Fitting a minibinder to an IrrE N-terminal-like domain

How does a small protein hold on to an exposed strand edge? The backbone there offers hydrogen bonds that demand precise alignment, while the nonpolar side chains nearby need covering, and a binder has to satisfy both at once. That is the problem posed by our target, an IrrE N-terminal-like domain-containing protein from Streptosporangiales.

The target sequence is: MTLSAVPRALGTRLAAHLDGGLVIGVGAVPDLPGFETLRGVALPVQEGGWEHSAGIYDPGRHRIGVGSVPSPSISVMGHELGHAMDHLEDMPSRGAFWSHLHDLRAAHLAPPFRQDVAELYAEAFACVLTRRARRLIALFGDEDAAQRAYLWFSGRYGIG

Our 81-residue minibinder starts as: MSEKSKEIVEEFKRKIMNGEEVNVTFLLKGGRVFVYLSEPGEKLHVLEIDKETFLSLSSVVAKYIGPYLKEPFEFREEFLN

In silico complex, binder last:
Amino acid sequence: MTLSAVPRALGTRLAAHLDGGLVIGVGAVPDLPGFETLRGVALPVQEGGWEHSAGIYDPGRHRIGVGSVPSPSISVMGHELGHAMDHLEDMPSRGAFWSHLHDLRAAHLAPPFRQDVAELYAEAFACVLTRRARRLIALFGDEDAAQRAYLWFSGRYGIG
Amino acid sequence: MSEKSKEIVEEFKRKIMNGEEVNVTFLLKGGRVFVYLSEPGEKLHVLEIDKETFLSLSSVVAKYIGPYLKEPFEFREEFLN
């Protein structure tokens, strides 16, 4: 299970950061209490916008929402926790390591990850947290890139 | 937890176990647990619930609604303590 895979020390940091709470329920993001205003709001690469999205991290409220609609992510909760970690750590997804890794693989990444390095960071975090090495390799389309991401996360957060 | 809140939770547990369509959302915030309960087109109930009630209700949700979730409902004590 994704939350149970979080090491205790990391979980304590995440819980403290997420003082806006965790909202977990049935539906898509706009069906969740506190996210209704996203109904009808577009997303850059996803048809139907938020009505087809299973998860959100709100950096303004430090709040995660997880619904129940289908998602291509290995773990919706893991992906949103990745965004929360990114925010908590002052956006390492935009730092030198992740920018370089993203530039190396950009032409081979699926559109959401190509267009937004934070999305790549969040999904890679989810893959490492849930110990899905094959999904991490598939995300980058390259074993070396996946290993570099794995070592970055495991070295920094002790996940994997 | 009030007696009325307990009655509402037990009513919704029965609806869920009977396969009726319900909306269930948990908010875990600051060591407190809130639940939003409704049937389509009906009154929304917003209740603060204790840990025992959360574990019981979330277990029912996971068993009877859980197959539609990308992953099982999860619970971590750090988010309640």
């Amino acid at each position: 299970m994704t939350l149970s895979a979080v090491p205790r020390a990391l979980g304590t940091r995440l819980a403290a950061h997420l003082d806006g709470g965790l909202v977990i329920g049935v539906g898509a993001v706009p069906d969740l209490p506190g996210f209704e205003t996203l109904r009808g709001v577009a997303l850059p690469v996803q048809e139907g916008g938020w009505e087809h999205s299973a998860g959100i991290y709100d950096p303004g409220r430090h709040r995660i929402g997880v619904g129940s609609v289908p998602s291509p992510s290995i773990s919706v909760m893991g992906h949103e926790l990745g965004h929360a970690m990114d925010h908590l750590e002052d956006m390492p997804s935009r730092g030198a390591f992740w920018s370089h890794l993203h530039d190396l693989r950009a032409a081979h990444l699926a559109p959401p990850f190509r267009q937004d390095v934070a999305e790549l960071y969040a999904e890679a975090f989810a893959c490492v947290l849930t110990r899905r090495a094959r999904r991490l390799i598939a995300l980058f389309g390259d074993e070396d890139a996946a290993q570099r991401a794995y070592l970055w996360f495991s070295g920094r957060y002790g996940i994997g | 937890m009030s007696e009325k809140s307990k009655e509402i939770v037990e009513e919704f547990k029965r609806k869920i176990m009977n396969g009726e369509e319900v909306n269930v959302t948990f908010l875990l915030k600051g060591g407190r647990v809130f639940v939003y309960l409704s049937e389509p087109g009906e009154k929304l109930h917003v209740l603060e619930i204790d840990k025992e009630t959360f574990l019981s209700l979330s277990s029912v949700v996971a068993k009877y609604i859980g197959p539609y979730l990308k992953e099982p409902f999860e619970f971590r004590e750090e988010f309640l303590n």

Every structure and binding outcome here is a computed prediction, and none comes from an assay.

In the starting model, the binder's first strand pairs with the target's edge: binder V24, F26 and L28 make backbone hydrogen bonds with target V26, I24 and L22, respectively. The binder's third helix covers the neighboring surface. We compare each candidate with the parent sequence, meaning the best design so far, and every swap is in the binder.

We begin with L28->S in the first strand and F79->L in the third helix. The calculation strongly disfavors the pair, and the parent sequence stays. Binder L28 pairs with target L22, and binder F79 rests against target L3, L14, A15 and L22, but the candidate has no reliable docking arrangement. Lost nonpolar bulk is a plausible cause, though we cannot assign it to either swap.

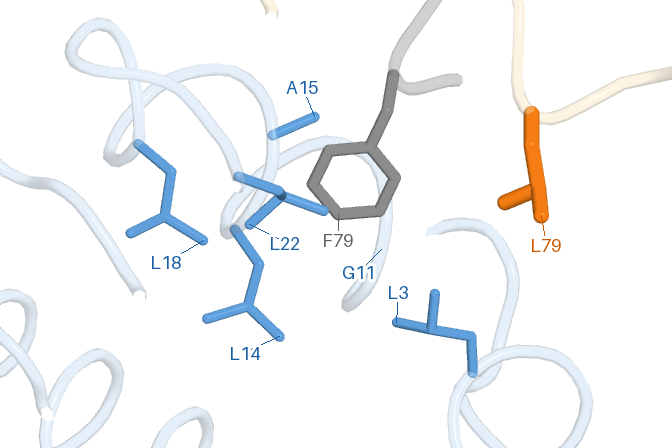
F79->L laid onto the parent's pose near target L3, L14, A15 and L22, with the old side chain gray, the new one orange and target residues blue. Dashes in these pictures mark polar contacts in a single prediction; the discussion ignores those that don't recur across predictions.

E71->Y, in the third helix, leaves the calculation indifferent and is not kept. The glutamate hydrogen-bonds to target T2 and S75, whereas tyrosine lies against target M1 and M77. Binder E74 also loses its hydrogen bonds to the target backbone, so new packing may roughly repay lost polar contacts.

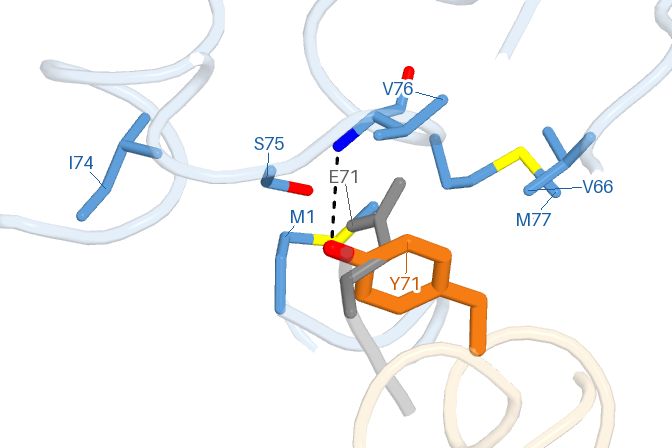
E71->Y near target M1, S75 and M77, with the old binder laid onto the new pose.

Now take K29->D in the first strand with E71->H. This candidate is heavily disfavored, and the model cannot place it with confidence. In the parent sequence, K29 sits against target G20 and G21, near the positive R63, so aspartate looks attractive on charge alone. Losing the lysine's packing or the hydrogen bonds of binder E71 may outweigh that.

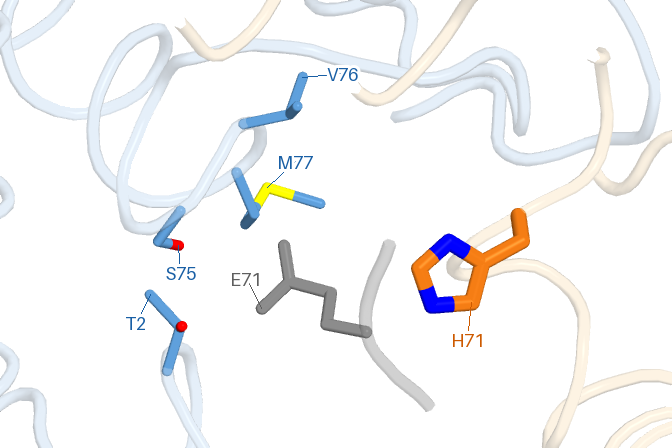
E71->H laid onto the parent's pose, beside target T2, S75 and M77.

E78->Q, in the third helix, is strongly favored by the calculation and enters the parent sequence. The glutamate only grazes target R8, G11, T12 and A15, while glutamine settles against G11. Binder P72 and F75 gain contacts with target M77 and L22, respectively, although binder R76 lets go of target L3 and V6. A neutral amide is cheaper to take out of water than a carboxylate, which may let the helix seat better.

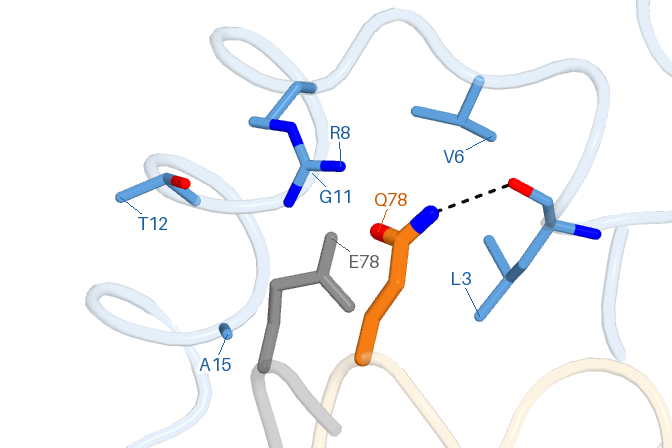
E78->Q beside target R8, G11, T12 and A15.

In the first strand, the calculation favors T25->A, and we carry it forward. Threonine touches target G25 and P33, and alanine keeps only P33. The contacts do not explain the gain, though a smaller side chain might ease the approach of the two strands.

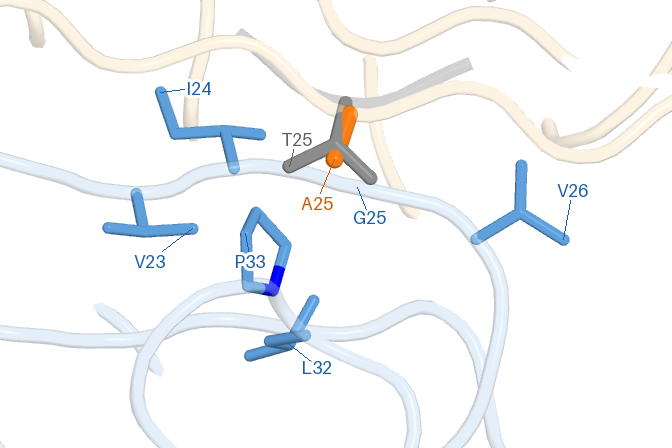
T25->A with target G25 and P33.

L69->G, in the third helix, is disfavored, so leucine stays. It covers target G25 and S68, whereas glycine hardly reaches the surface. New hydrogen bonds appear nearby, but binder P72 loses target I24 and V66. Glycine probably both removes useful packing and loosens the helix.

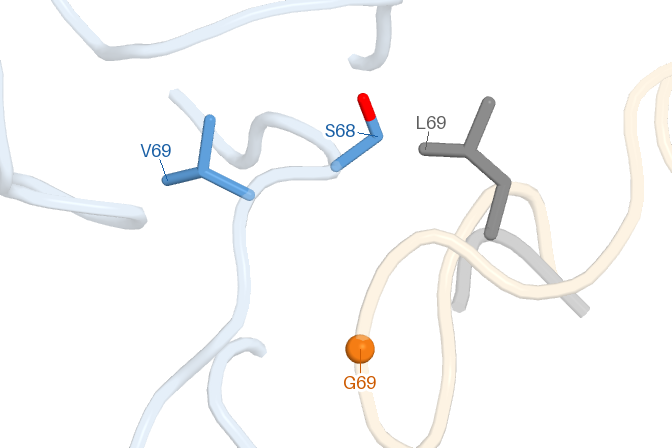
L69->G near target S68 and V69, with the old binder laid onto the new pose.

Further along that helix, P72->T is neither favored nor disfavored, and we keep proline. Threonine preserves the contacts with target I24 and V66 and adds M77, while binder Y68 leaves target S68. Either compact side chain seems adequate here.

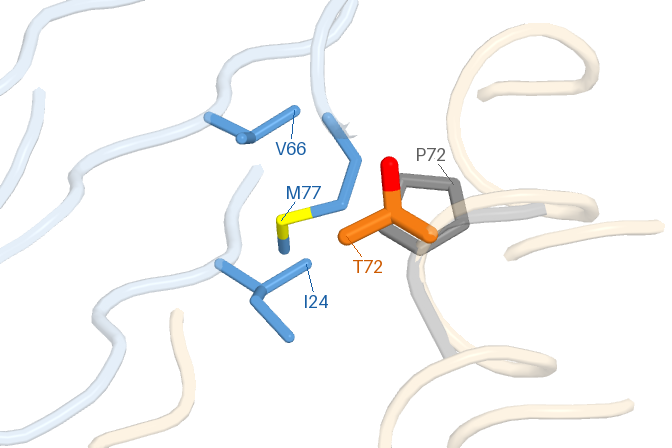
P72->T against target I24, V66 and M77.

The next candidate combines G66->A, in a loop, with Y68->E, in the third helix. The calculation favors it, and both swaps join the parent sequence. Alanine brushes target V26 and S68, where glycine has no steady contact, and glutamate gives up the tyrosine's packing against target S68 and P70. Meanwhile binder L69 gains target I24 and V26. The benefit may lie in that leucine's improved seating, but neither swap can claim it alone.

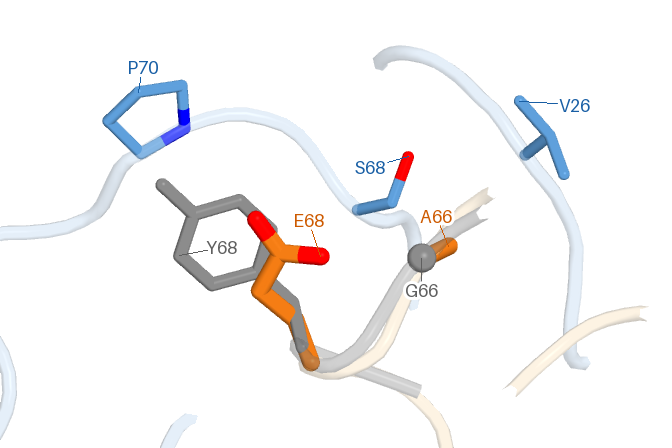
G66->A and Y68->E near target V26, S68 and P70.

F26->L in the first strand, together with A66->W in the loop, is strongly disfavored and set aside. Leucine retains the backbone bond to target I24. Tryptophan spreads over target I24, G25, G67 and S68, while binder L69 loses target I24, G25 and V26. The large ring appears to displace L69, although removing the phenylalanine may also cost something.

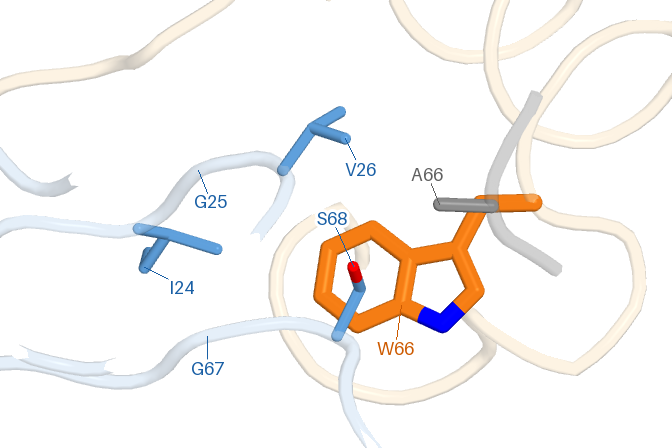
A66->W among target I24, G25, G67 and S68.

With V24->S in the first strand and E68->N in the third helix, the calculation sees little difference, and the parent sequence stands. Serine keeps the backbone bond to target V26. Asparagine hydrogen-bonds to the backbone of target S68, which glutamate only skims, while binder F75 loses target L3. Small gains and losses may cancel.

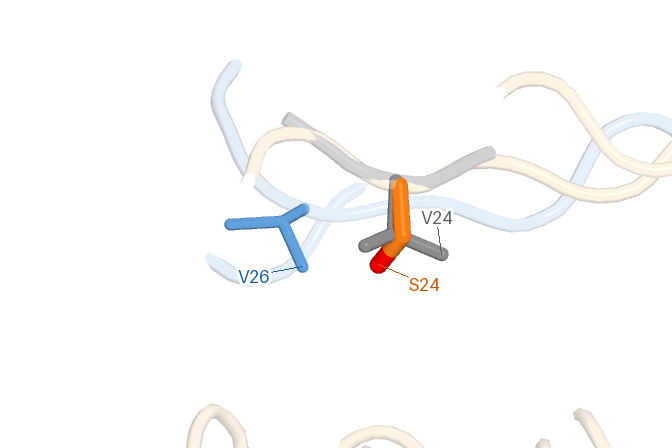
V24->S opposite target V26.

At the same strand position, V24->F is disfavored by the calculation and dropped. The backbone bond survives, and the ring adds packing against target G25 and V26. Among several shifts elsewhere, binder L69 loses target V26, and binder F79 trades target L18 for L81. Here too, added bulk may compete with L69.

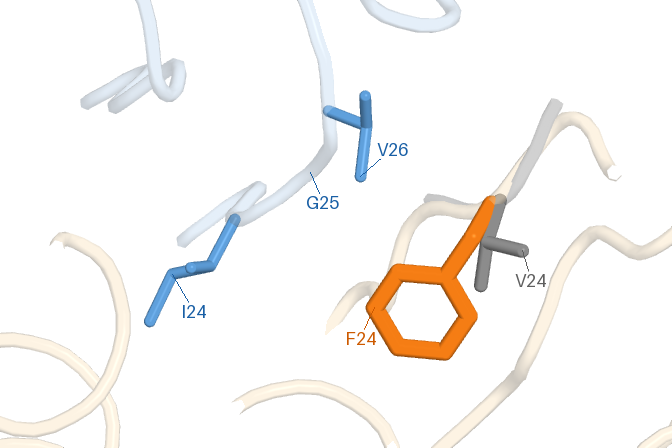
V24->F beside target I24, G25 and V26.

The calculation sharply disfavors L28->N, in the first strand, so leucine remains. The parent's backbone pairing with target L22 gives way to a complex with no dependable geometry. Asparagine could in principle make the same backbone bond, which suggests that leucine's side chain supports the strand or the binder's fold. That reading also fits the earlier candidate carrying serine here.

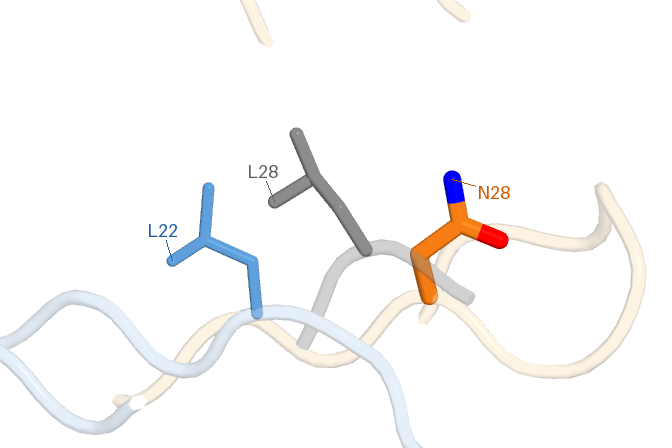
L28->N laid onto the parent's pose, opposite target L22.

Next door, K29->R comes out about level and is not adopted. Arginine keeps the packing against target G20 and G21 and adds a hydrogen bond to the backbone of target D19. Like lysine, it puts a positive charge near target R63, and the extra bond brings no evident advantage.

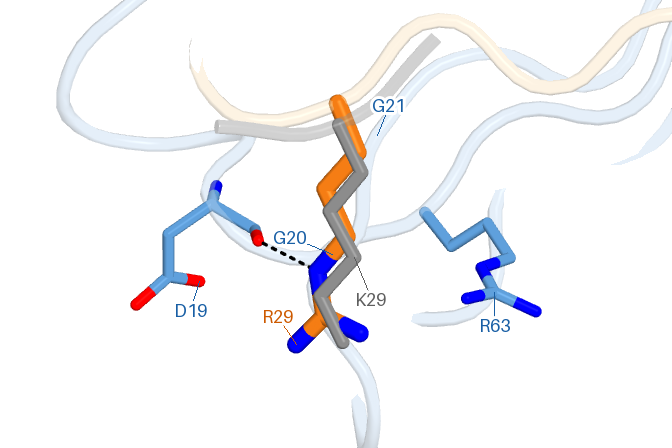
K29->R with target D19, G20, G21 and R63.

I65->Q, in the second helix, draws no preference from the calculation, so isoleucine stays. Both side chains lean on target V26, which binder V24 now also packs against. This contact apparently does not require a wholly nonpolar residue.

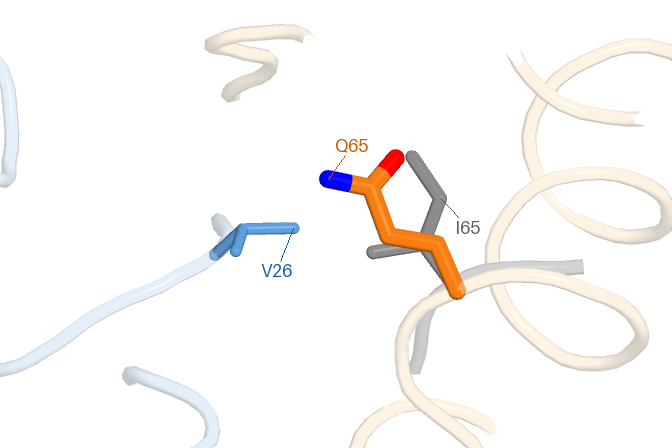
I65->Q next to target V26.

L27->I, in the first strand, makes essentially no difference, and the parent sequence is unchanged. Leucine only skirts the target's edge, while isoleucine rests on target V23, a contact that seems to add little.

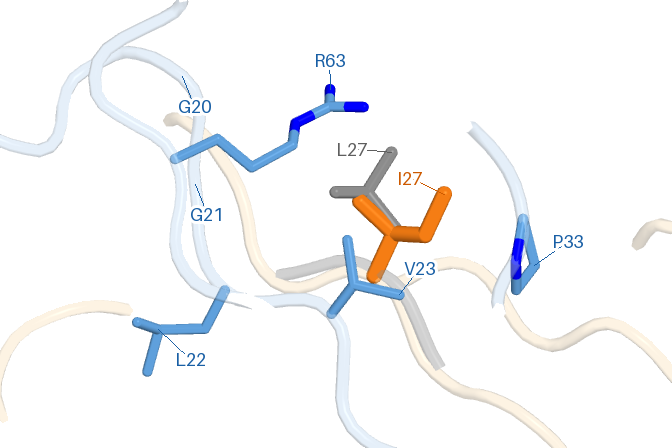
L27->I near target G21, L22 and V23.

The best design overall carries T25->A, G66->A, Y68->E and E78->Q, and the calculation strongly favors it over the start. Its sequence is: MSEKSKEIVEEFKRKIMNGEEVNVAFLLKGGRVFVYLSEPGEKLHVLEIDKETFLSLSSVVAKYIAPELKEPFEFREQFLN

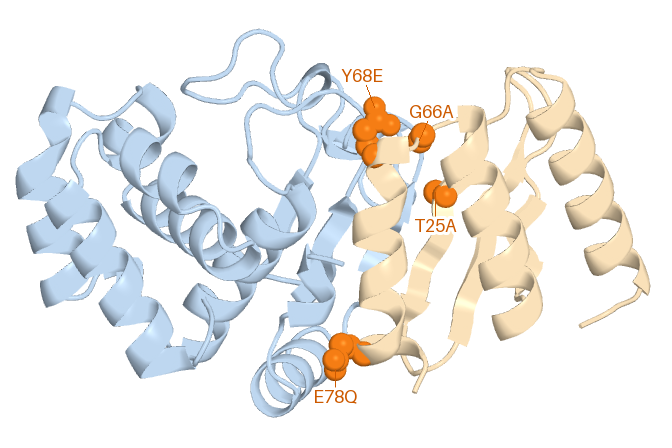
The whole final complex, with the target pale blue, the binder pale orange and side chains that differ from the start shown as orange spheres.

So what does this target want? The predictions favor a binder strand whose positions 24, 26 and 28 pair with the backbone of target V26, I24 and L22, with a small alanine at 25 and leucine at 28. Beside it they favor a helix with a largely nonpolar face: leucine at 69 over target I24, G25 and V26, a compact residue at 72, and neutral glutamine at 78 against target G11. The best design also keeps phenylalanines at 26, 73, 75 and 79, though none is tested alone.

Binder positions 27, 29, 65 and 71 each tolerate an alternative without predicted gain. The predictions argue against glycine at 69, small polar residues at 28, and large rings at 24 or, less certainly, 66, where a new contact seems to come at the expense of the leucine already covering that surface.